# Replacements in a minibinder against inosine-5'-monophosphate dehydrogenase

The target is bacterial inosine-5'-monophosphate dehydrogenase.

Target sequence: MQSTTVKDWMKDLVVFINPDATVTEGLALMRHRYSDSLIIEKTSDNAAYGIVTSIDISDKIVAQGKNPAETKMRELMVSPVITVPLNMVIGECADLMLKHHIHHLPVADNSGNIVGMISSSDFLVVAEAMGTNFKERSLH

Starting binder: MLKIKLPGEEEDATEIVKRAIRIFLKEGREELTPGSVWTLMYYMVEYDGMDPDYMEEAKRELIKNFEELKKLFEEVKNE

Predicted starting complex, target first:
Amino acid sequence: MQSTTVKDWMKDLVVFINPDATVTEGLALMRHRYSDSLIIEKTSDNAAYGIVTSIDISDKIVAQGKNPAETKMRELMVSPVITVPLNMVIGECADLMLKHHIHHLPVADNSGNIVGMISSSDFLVVAEAMGTNFKERSLH
Amino acid sequence: MLKIKLPGEEEDATEIVKRAIRIFLKEGREELTPGSVWTLMYYMVEYDGMDPDYMEEAKRELIKNFEELKKLFEEVKNE
């Protein structure tokens, strides 16, 4: 298995939501898509993507006592979103996330389209796969 | 792989995985990567009633046996 880049390990099913959707709608979408992050779509007023994670909702809605039915996704999002390219070496991506305490990174193509999502939990799967490769390459 | 065993499935899951692969291909995805196995899990949950609590464990199992999964992927692609 030649699996060394962000493209190889990213989830390729990205979940998008309108910035004017409520947090209640965002929570429902996260549940239905089994995702703990959402990409907030661009609008005419904001030409950059945003991101909202389940941790953002915990910190900004639950901890602050806000009503999710009356709060818009644009109010929670981090924008502009920081992205990584498809061809980034996976170890470099892991180092970037560690250094900046980032747990979710959207993956962008050369045109700036969001084409994937990589998270801290994906590196556990990478590490597990690395252990399998070493075991299967063992010589007797 | 003659037989695919996944957590949360009582029987051989080969046909369930094949159906997920057909959906994957129909949606215009042409390359299977370890990361895209998540998408197969999502389709198995949504279209075959796989218990979502097992998605992560099942993903890890398929990635552990990724070369066999790729053979199955190519088989379905050539149908």

All structures and binding effects here are predicted rather than measured, and may be mistaken.

## R29F

Problem: What is the predicted effect of the binder replacement R29F on binding?

Solution: Negative. Binder loop residue R29 forms a salt bridge with target D12, whereas phenylalanine can only rest against it. Binder S36 gains a hydrogen bond to D12 and W38 reaches target L13, but binder F66 leaves target M1. The gains apparently fall short here, and the starting design stays.

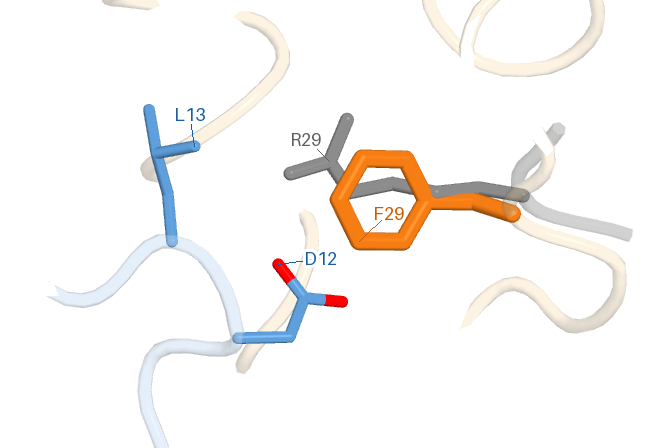
R29F beside target D12 and L13, with the old side chain gray, the new one orange and target residues blue. Throughout, dashed lines are the polar contacts of just the one model drawn; some don't hold up in repeat predictions, and the text doesn't count them.

## G35Y and E67V

Problem: True or false: with G35Y and E67V, the binder is predicted to bind less well than the best design so far.

Solution: True, by a wide margin. Binder G35, in helix 2, makes a backbone-to-backbone hydrogen bond with target D8, while E67, in helix 3, only grazes target M1. The mutant cannot be placed reliably on the target. Tyrosine may not fit where backbones approach so closely, though neither replacement is tested alone.

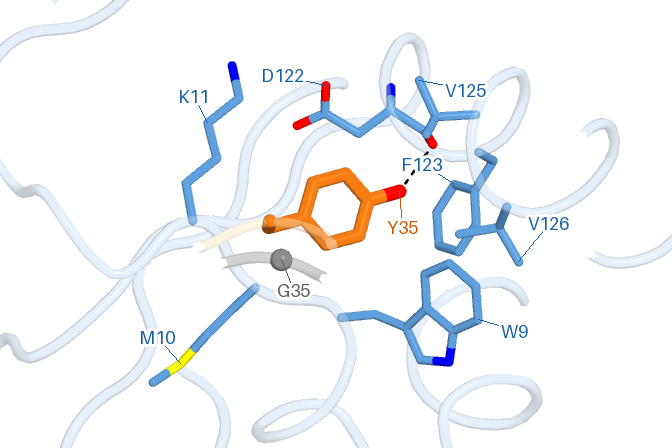
G35Y with target W9, M10, K11, D122 and nearby residues.

## F24V and F66V

Problem: How do F24V and F66V affect the modelled bound state?

Solution: It is strongly destabilised. In the binder's first helix, F24 brushes target D12, and valine makes no lasting contact. In helix 3, V66 still meets target M1, but binder I63 loses target V125. These small changes hardly explain so large a drop; removing two rings may disturb the binder's own packing.

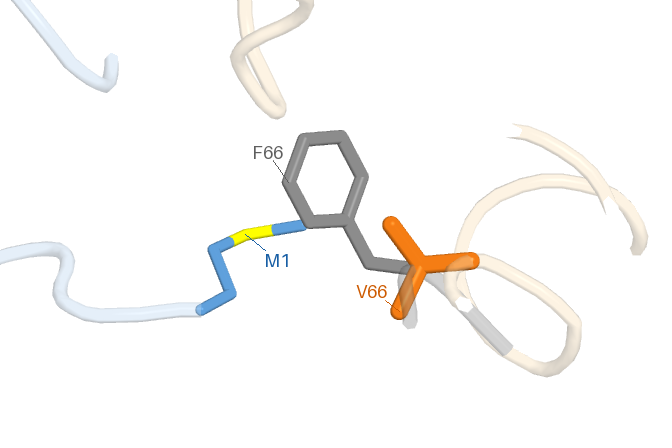
F66V beside target M1.

## Y42L and K59R

Problem: Is the mutant with Y42L and K59R a predicted gain, loss or neutral change for binding?

Solution: A gain. In binder helix 2, Y42 lies against target L13, R33 and Y34 and hydrogen-bonds to R33; leucine keeps only Y34. In helix 3, R59 retains lysine's salt bridge to target D122 and its proximity to the like-charged K11. Arginine's broader charged group may pair better, but the contacts show no obvious advantage. Both replacements are carried forward.

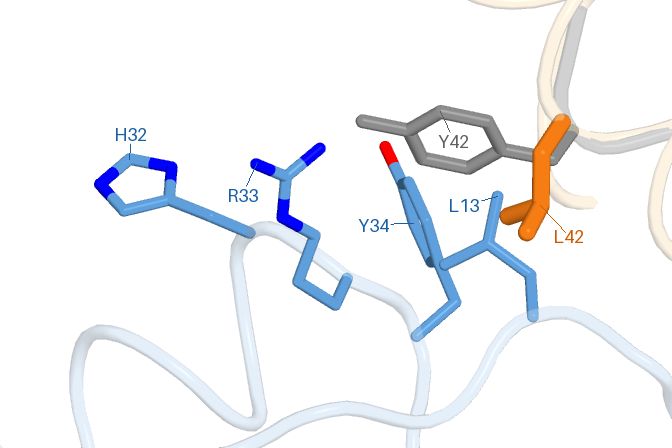
Y42L among target L13, H32, R33 and Y34.

## L42N and V45W

Problem: Following L42N and V45W, how does predicted binding compare with the best design so far?

Solution: It is weaker. Binder L42 and V45, both in helix 2, press against target Y34. In the mutant, N42 touches target L13 and R33 and hydrogen-bonds to the R33 backbone, while W45 bonds to the backbone of target H32. Both leave Y34, suggesting that the new bonds cannot make up for nonpolar cover on its ring.

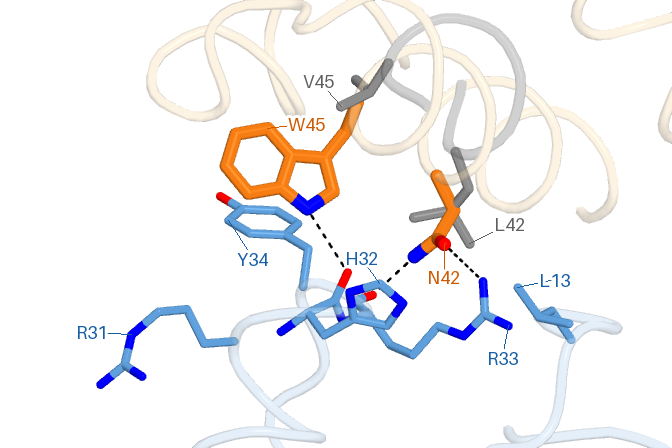
L42N and V45W with target L13, R31, H32, R33 and Y34.

## R29W and W38L

Problem: What is the expected effect of R29W and W38L on binding?

Solution: Negative, and strongly so. Binder R29 holds target D12 through a salt bridge and a backbone hydrogen bond, and W38, in helix 2, lies against target K11. The mutant has no dependable bound position. It gives up both a charge pair and a broad ring at K11, and either loss could matter.

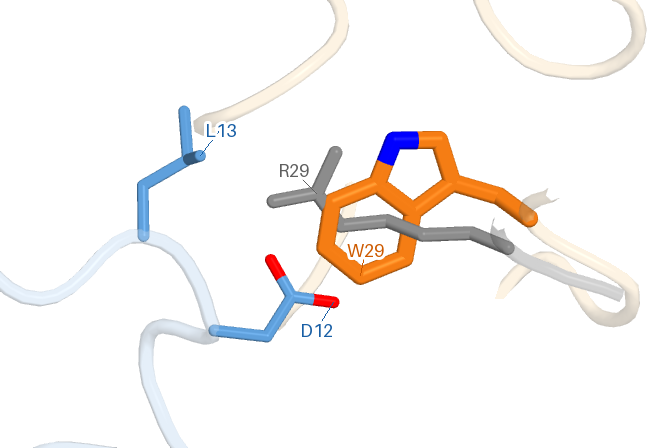
R29W near target D12 and L13.

## W38D

Problem: True or false: with W38D, the binder is expected to bind less well than the best design so far.

Solution: True, far less well. Aspartate might seem a natural partner for target K11, yet no convincing complex emerges. Binder W38 probably supplies a wide surface for the lysine's hydrocarbon stem, which a short, charged side chain cannot provide.

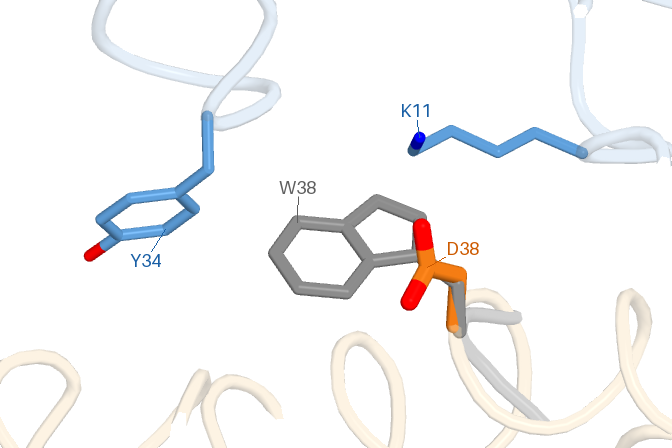
W38D near target K11 and Y34.

## V45A and R59E

Problem: What do V45A and R59E do to the computed bound state?

Solution: They destabilise it. Binder A45 scarcely reaches target Y34, which valine covers. Binder E59 removes the like-charge pairing with target K11, but loses the D122 salt bridge and only skims K11 and V125. Thinner packing and the lost bridge are both plausible causes.

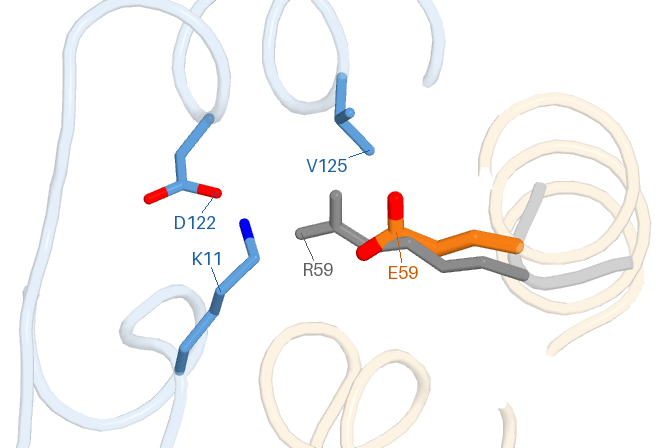
R59E with target K11, D122 and V125.

## T33I

Problem: Label the T33I mutant as a predicted gain, loss or neutral change for binding.

Solution: A large loss. Binder T33, in the loop before helix 2, rests on target D8 and hydrogen-bonds to its backbone. Isoleucine is similarly branched but larger and without a hydroxyl, and the mutant finds no reliable placement. That hydroxyl probably helps anchor the loop.

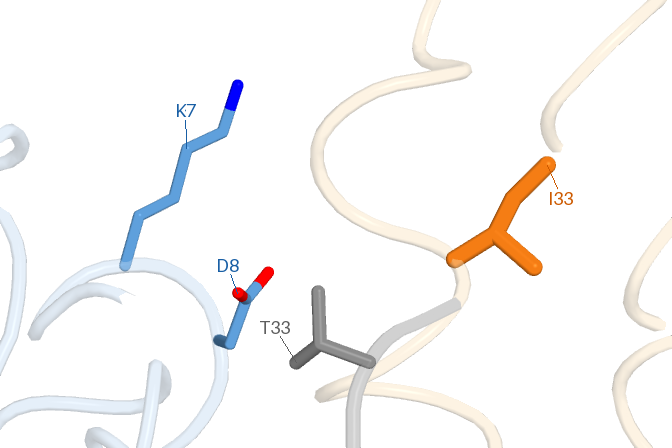
T33I, laid onto the earlier design's pose, beside target K7 and D8.

## L42Q and P52V

Problem: With L42Q and P52V, how does modelled binding compare with the best design so far?

Solution: It is much weaker. Binder Q42 trades leucine's contact with target Y34 for a hydrogen bond to the target R33 backbone. In helix 3, V52 touches Y34 as proline does, while binder P34 loses target D8. As with asparagine, a polar residue at 42 leaves the ring, though removing the proline may also shift the helix.

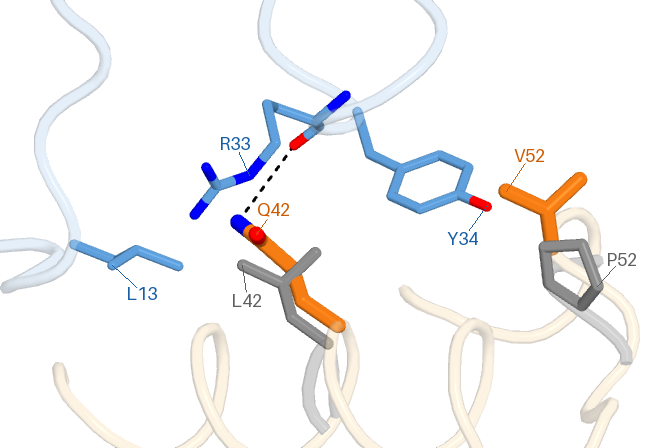
L42Q and P52V with target L13, R33 and Y34.

## P7K and R29F

Problem: What is the predicted effect of P7K and R29F on binding?

Solution: Positive. Binder loop position 7 has no stable target contact as either residue. F29 gives up arginine's bonds to target D12 but lies against both D12 and L13. Binder S36 gains a hydrogen bond to D12, Y43 meets L13 and W38 meets target Y34, although I63 leaves target V125.

R29F alone fares worse in the starting design, so the difference may come from K7 or from the L42 and R59 now present. Both replacements are kept.

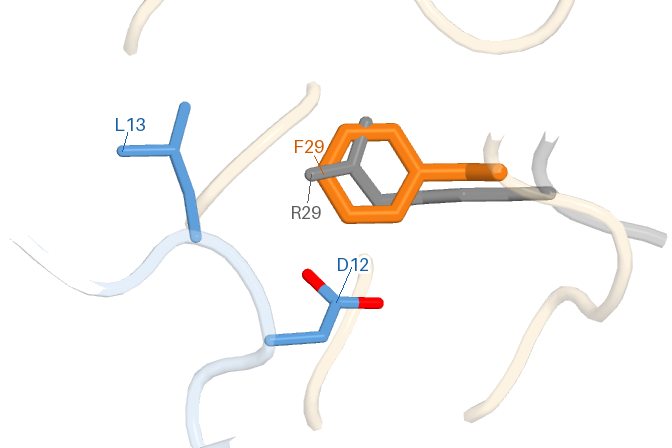
R29F beside target D12 and L13.

## T39K

Problem: True or false: with T39K, the binder is predicted to bind less well than the best design so far.

Solution: True, and the drop is large. Binder T39, in helix 2, hydrogen-bonds to target D12 and touches L13. Lysine forms a salt bridge and a backbone hydrogen bond with D12, but leaves L13. Binder F29 also loses both residues, and S36 loses its bond to D12. The long side chain seems to displace its neighbours.

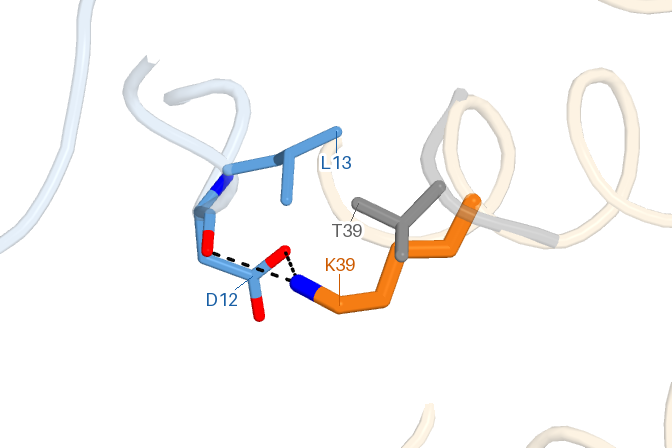
T39K beside target D12 and L13.

## E10T and T39S

Problem: How would you characterise the impact of E10T and T39S on the predicted bound state?

Solution: It is destabilised. Binder position 10, in strand 2, makes no regular target contact before or after. S39 keeps threonine's contacts with target D12 and L13, but binder W38 leaves target Y34 and binder E46 loses a salt bridge to target R33. Threonine's methyl may steady the helix against the target, although E10T could contribute indirectly.

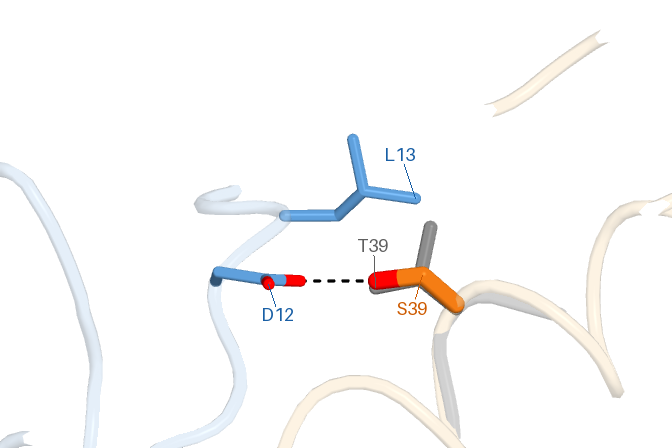
T39S beside target D12 and L13.

## R59K

Problem: Is the R59K mutant a gain, loss or neutral change in computed binding?

Solution: A large loss. Binder R59 bridges to target D122 and leans on V125, whereas lysine only grazes V125. Lysine does form that bridge in the starting design, so charge alone seems insufficient in the present setting, where arginine's reach may matter. This also suggests that K59R contributes to the earlier paired gain.

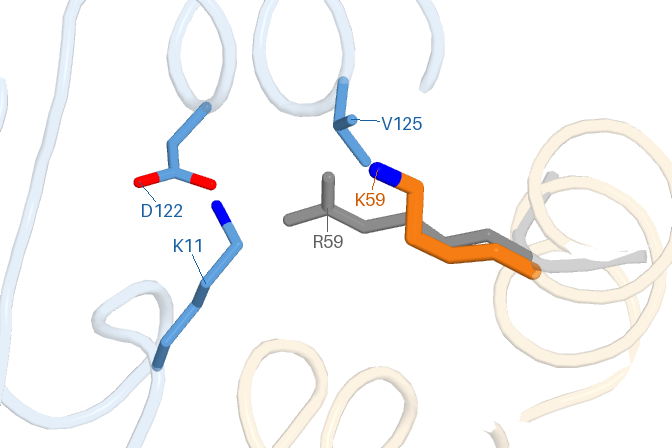
R59K with target K11, D122 and V125.

## P34L

Problem: Following P34L, how does expected binding compare with the best design so far?

Solution: It is weaker. Binder P34, at the start of helix 2, sits against target D8 and W9. Leucine keeps W9 and adds a backbone hydrogen bond with D8, but neighbouring binder T33 loses its own bond to that residue. Proline's rigidity may hold the threonine in position.

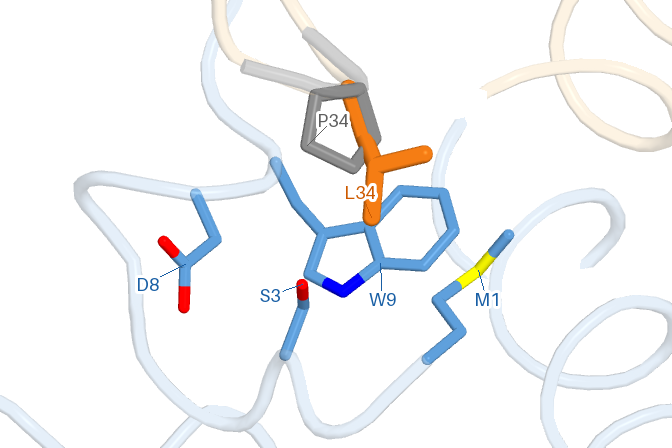
P34L among target M1, S3, D8 and W9.

## F24Y

Problem: What is the modelled effect of F24Y on binding?

Solution: Positive. Binder F24 only brushes target D12, while tyrosine's added hydroxyl hydrogen-bonds to it. Keeping the ring and adding a donor for the aspartate apparently outweighs the lost contact between binder W38 and target Y34. The replacement is carried forward.

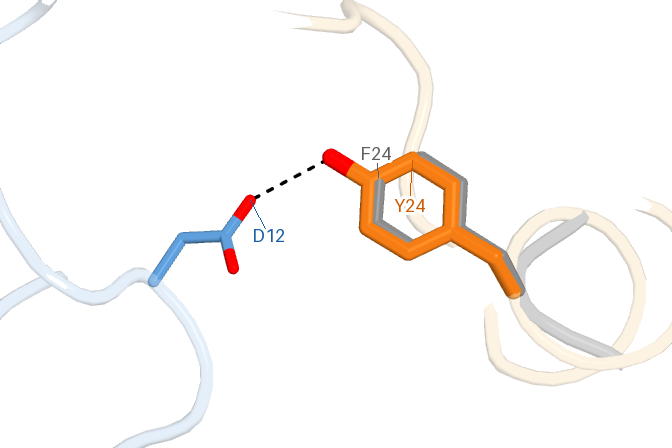
F24Y beside target D12.

## F29R and T33V

Problem: True or false: with F29R and T33V, the binder is expected to bind less well than the best design so far.

Solution: True, much less well. Binder R29 regains its salt bridge and backbone hydrogen bond with target D12 but gives up phenylalanine's contact with L13. Binder V33 still touches target D8 but cannot hydrogen-bond to its backbone. This agrees with T33I in suggesting that the hydroxyl matters, though the two replacements cannot be separated here.

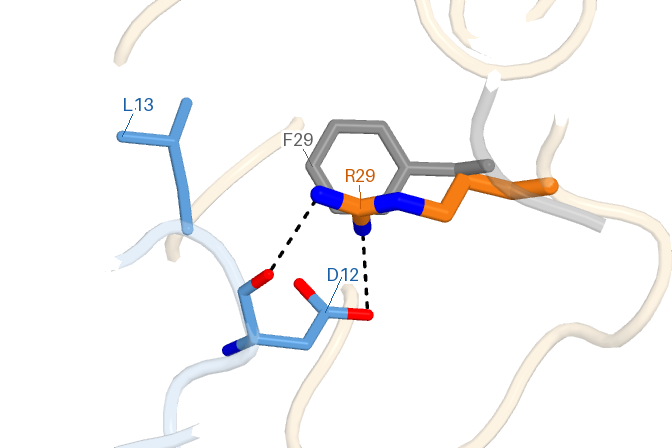
F29R beside target D12 and L13.

## The final design

The best design overall carries P7K, F24Y, R29F, Y42L and K59R. It is predicted to bind far better than the starting design, with a confidently modelled interface.

Final binder: MLKIKLKGEEEDATEIVKRAIRIYLKEGFEELTPGSVWTLMLYMVEYDGMDPDYMEEARRELIKNFEELKKLFEEVKNE

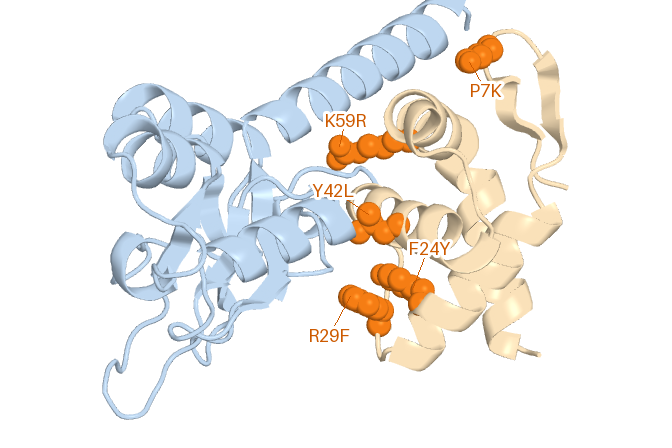
The final complex, with the target pale blue, the binder pale orange and side chains that differ from the start as orange spheres.

## What the target wants

Around target D8 and W9, the predictions favor a compact backbone fit: a hydroxyl at binder T33, a rigid P34 and probably no side chain at G35. At target D12 they favor neutral hydrogen-bond donors, supplied by binder Y24, S36 and T39. Binder F29 and Y43 cover neighbouring target L13, though the value of F29 depends on the rest of the design.

Target K11 appears to need the broad ring of binder W38, and target Y34 a nonpolar surround from binder L42, V45, P52 and M55. Arginine is favored at binder position 59, facing target D122. Further modelled salt bridges, not tested directly, join binder E31, E46 and R60 to target K7, R33 and E128, respectively.

The predictions argue against bulk at binder position 35, losing the hydroxyl at 33, shrinking the rings at 24 or 38, and polar residues at 42, although several of these lessons rest on paired replacements. They also discourage adding an opposite charge, as in W38D or T39K, at the expense of a side chain that already fits.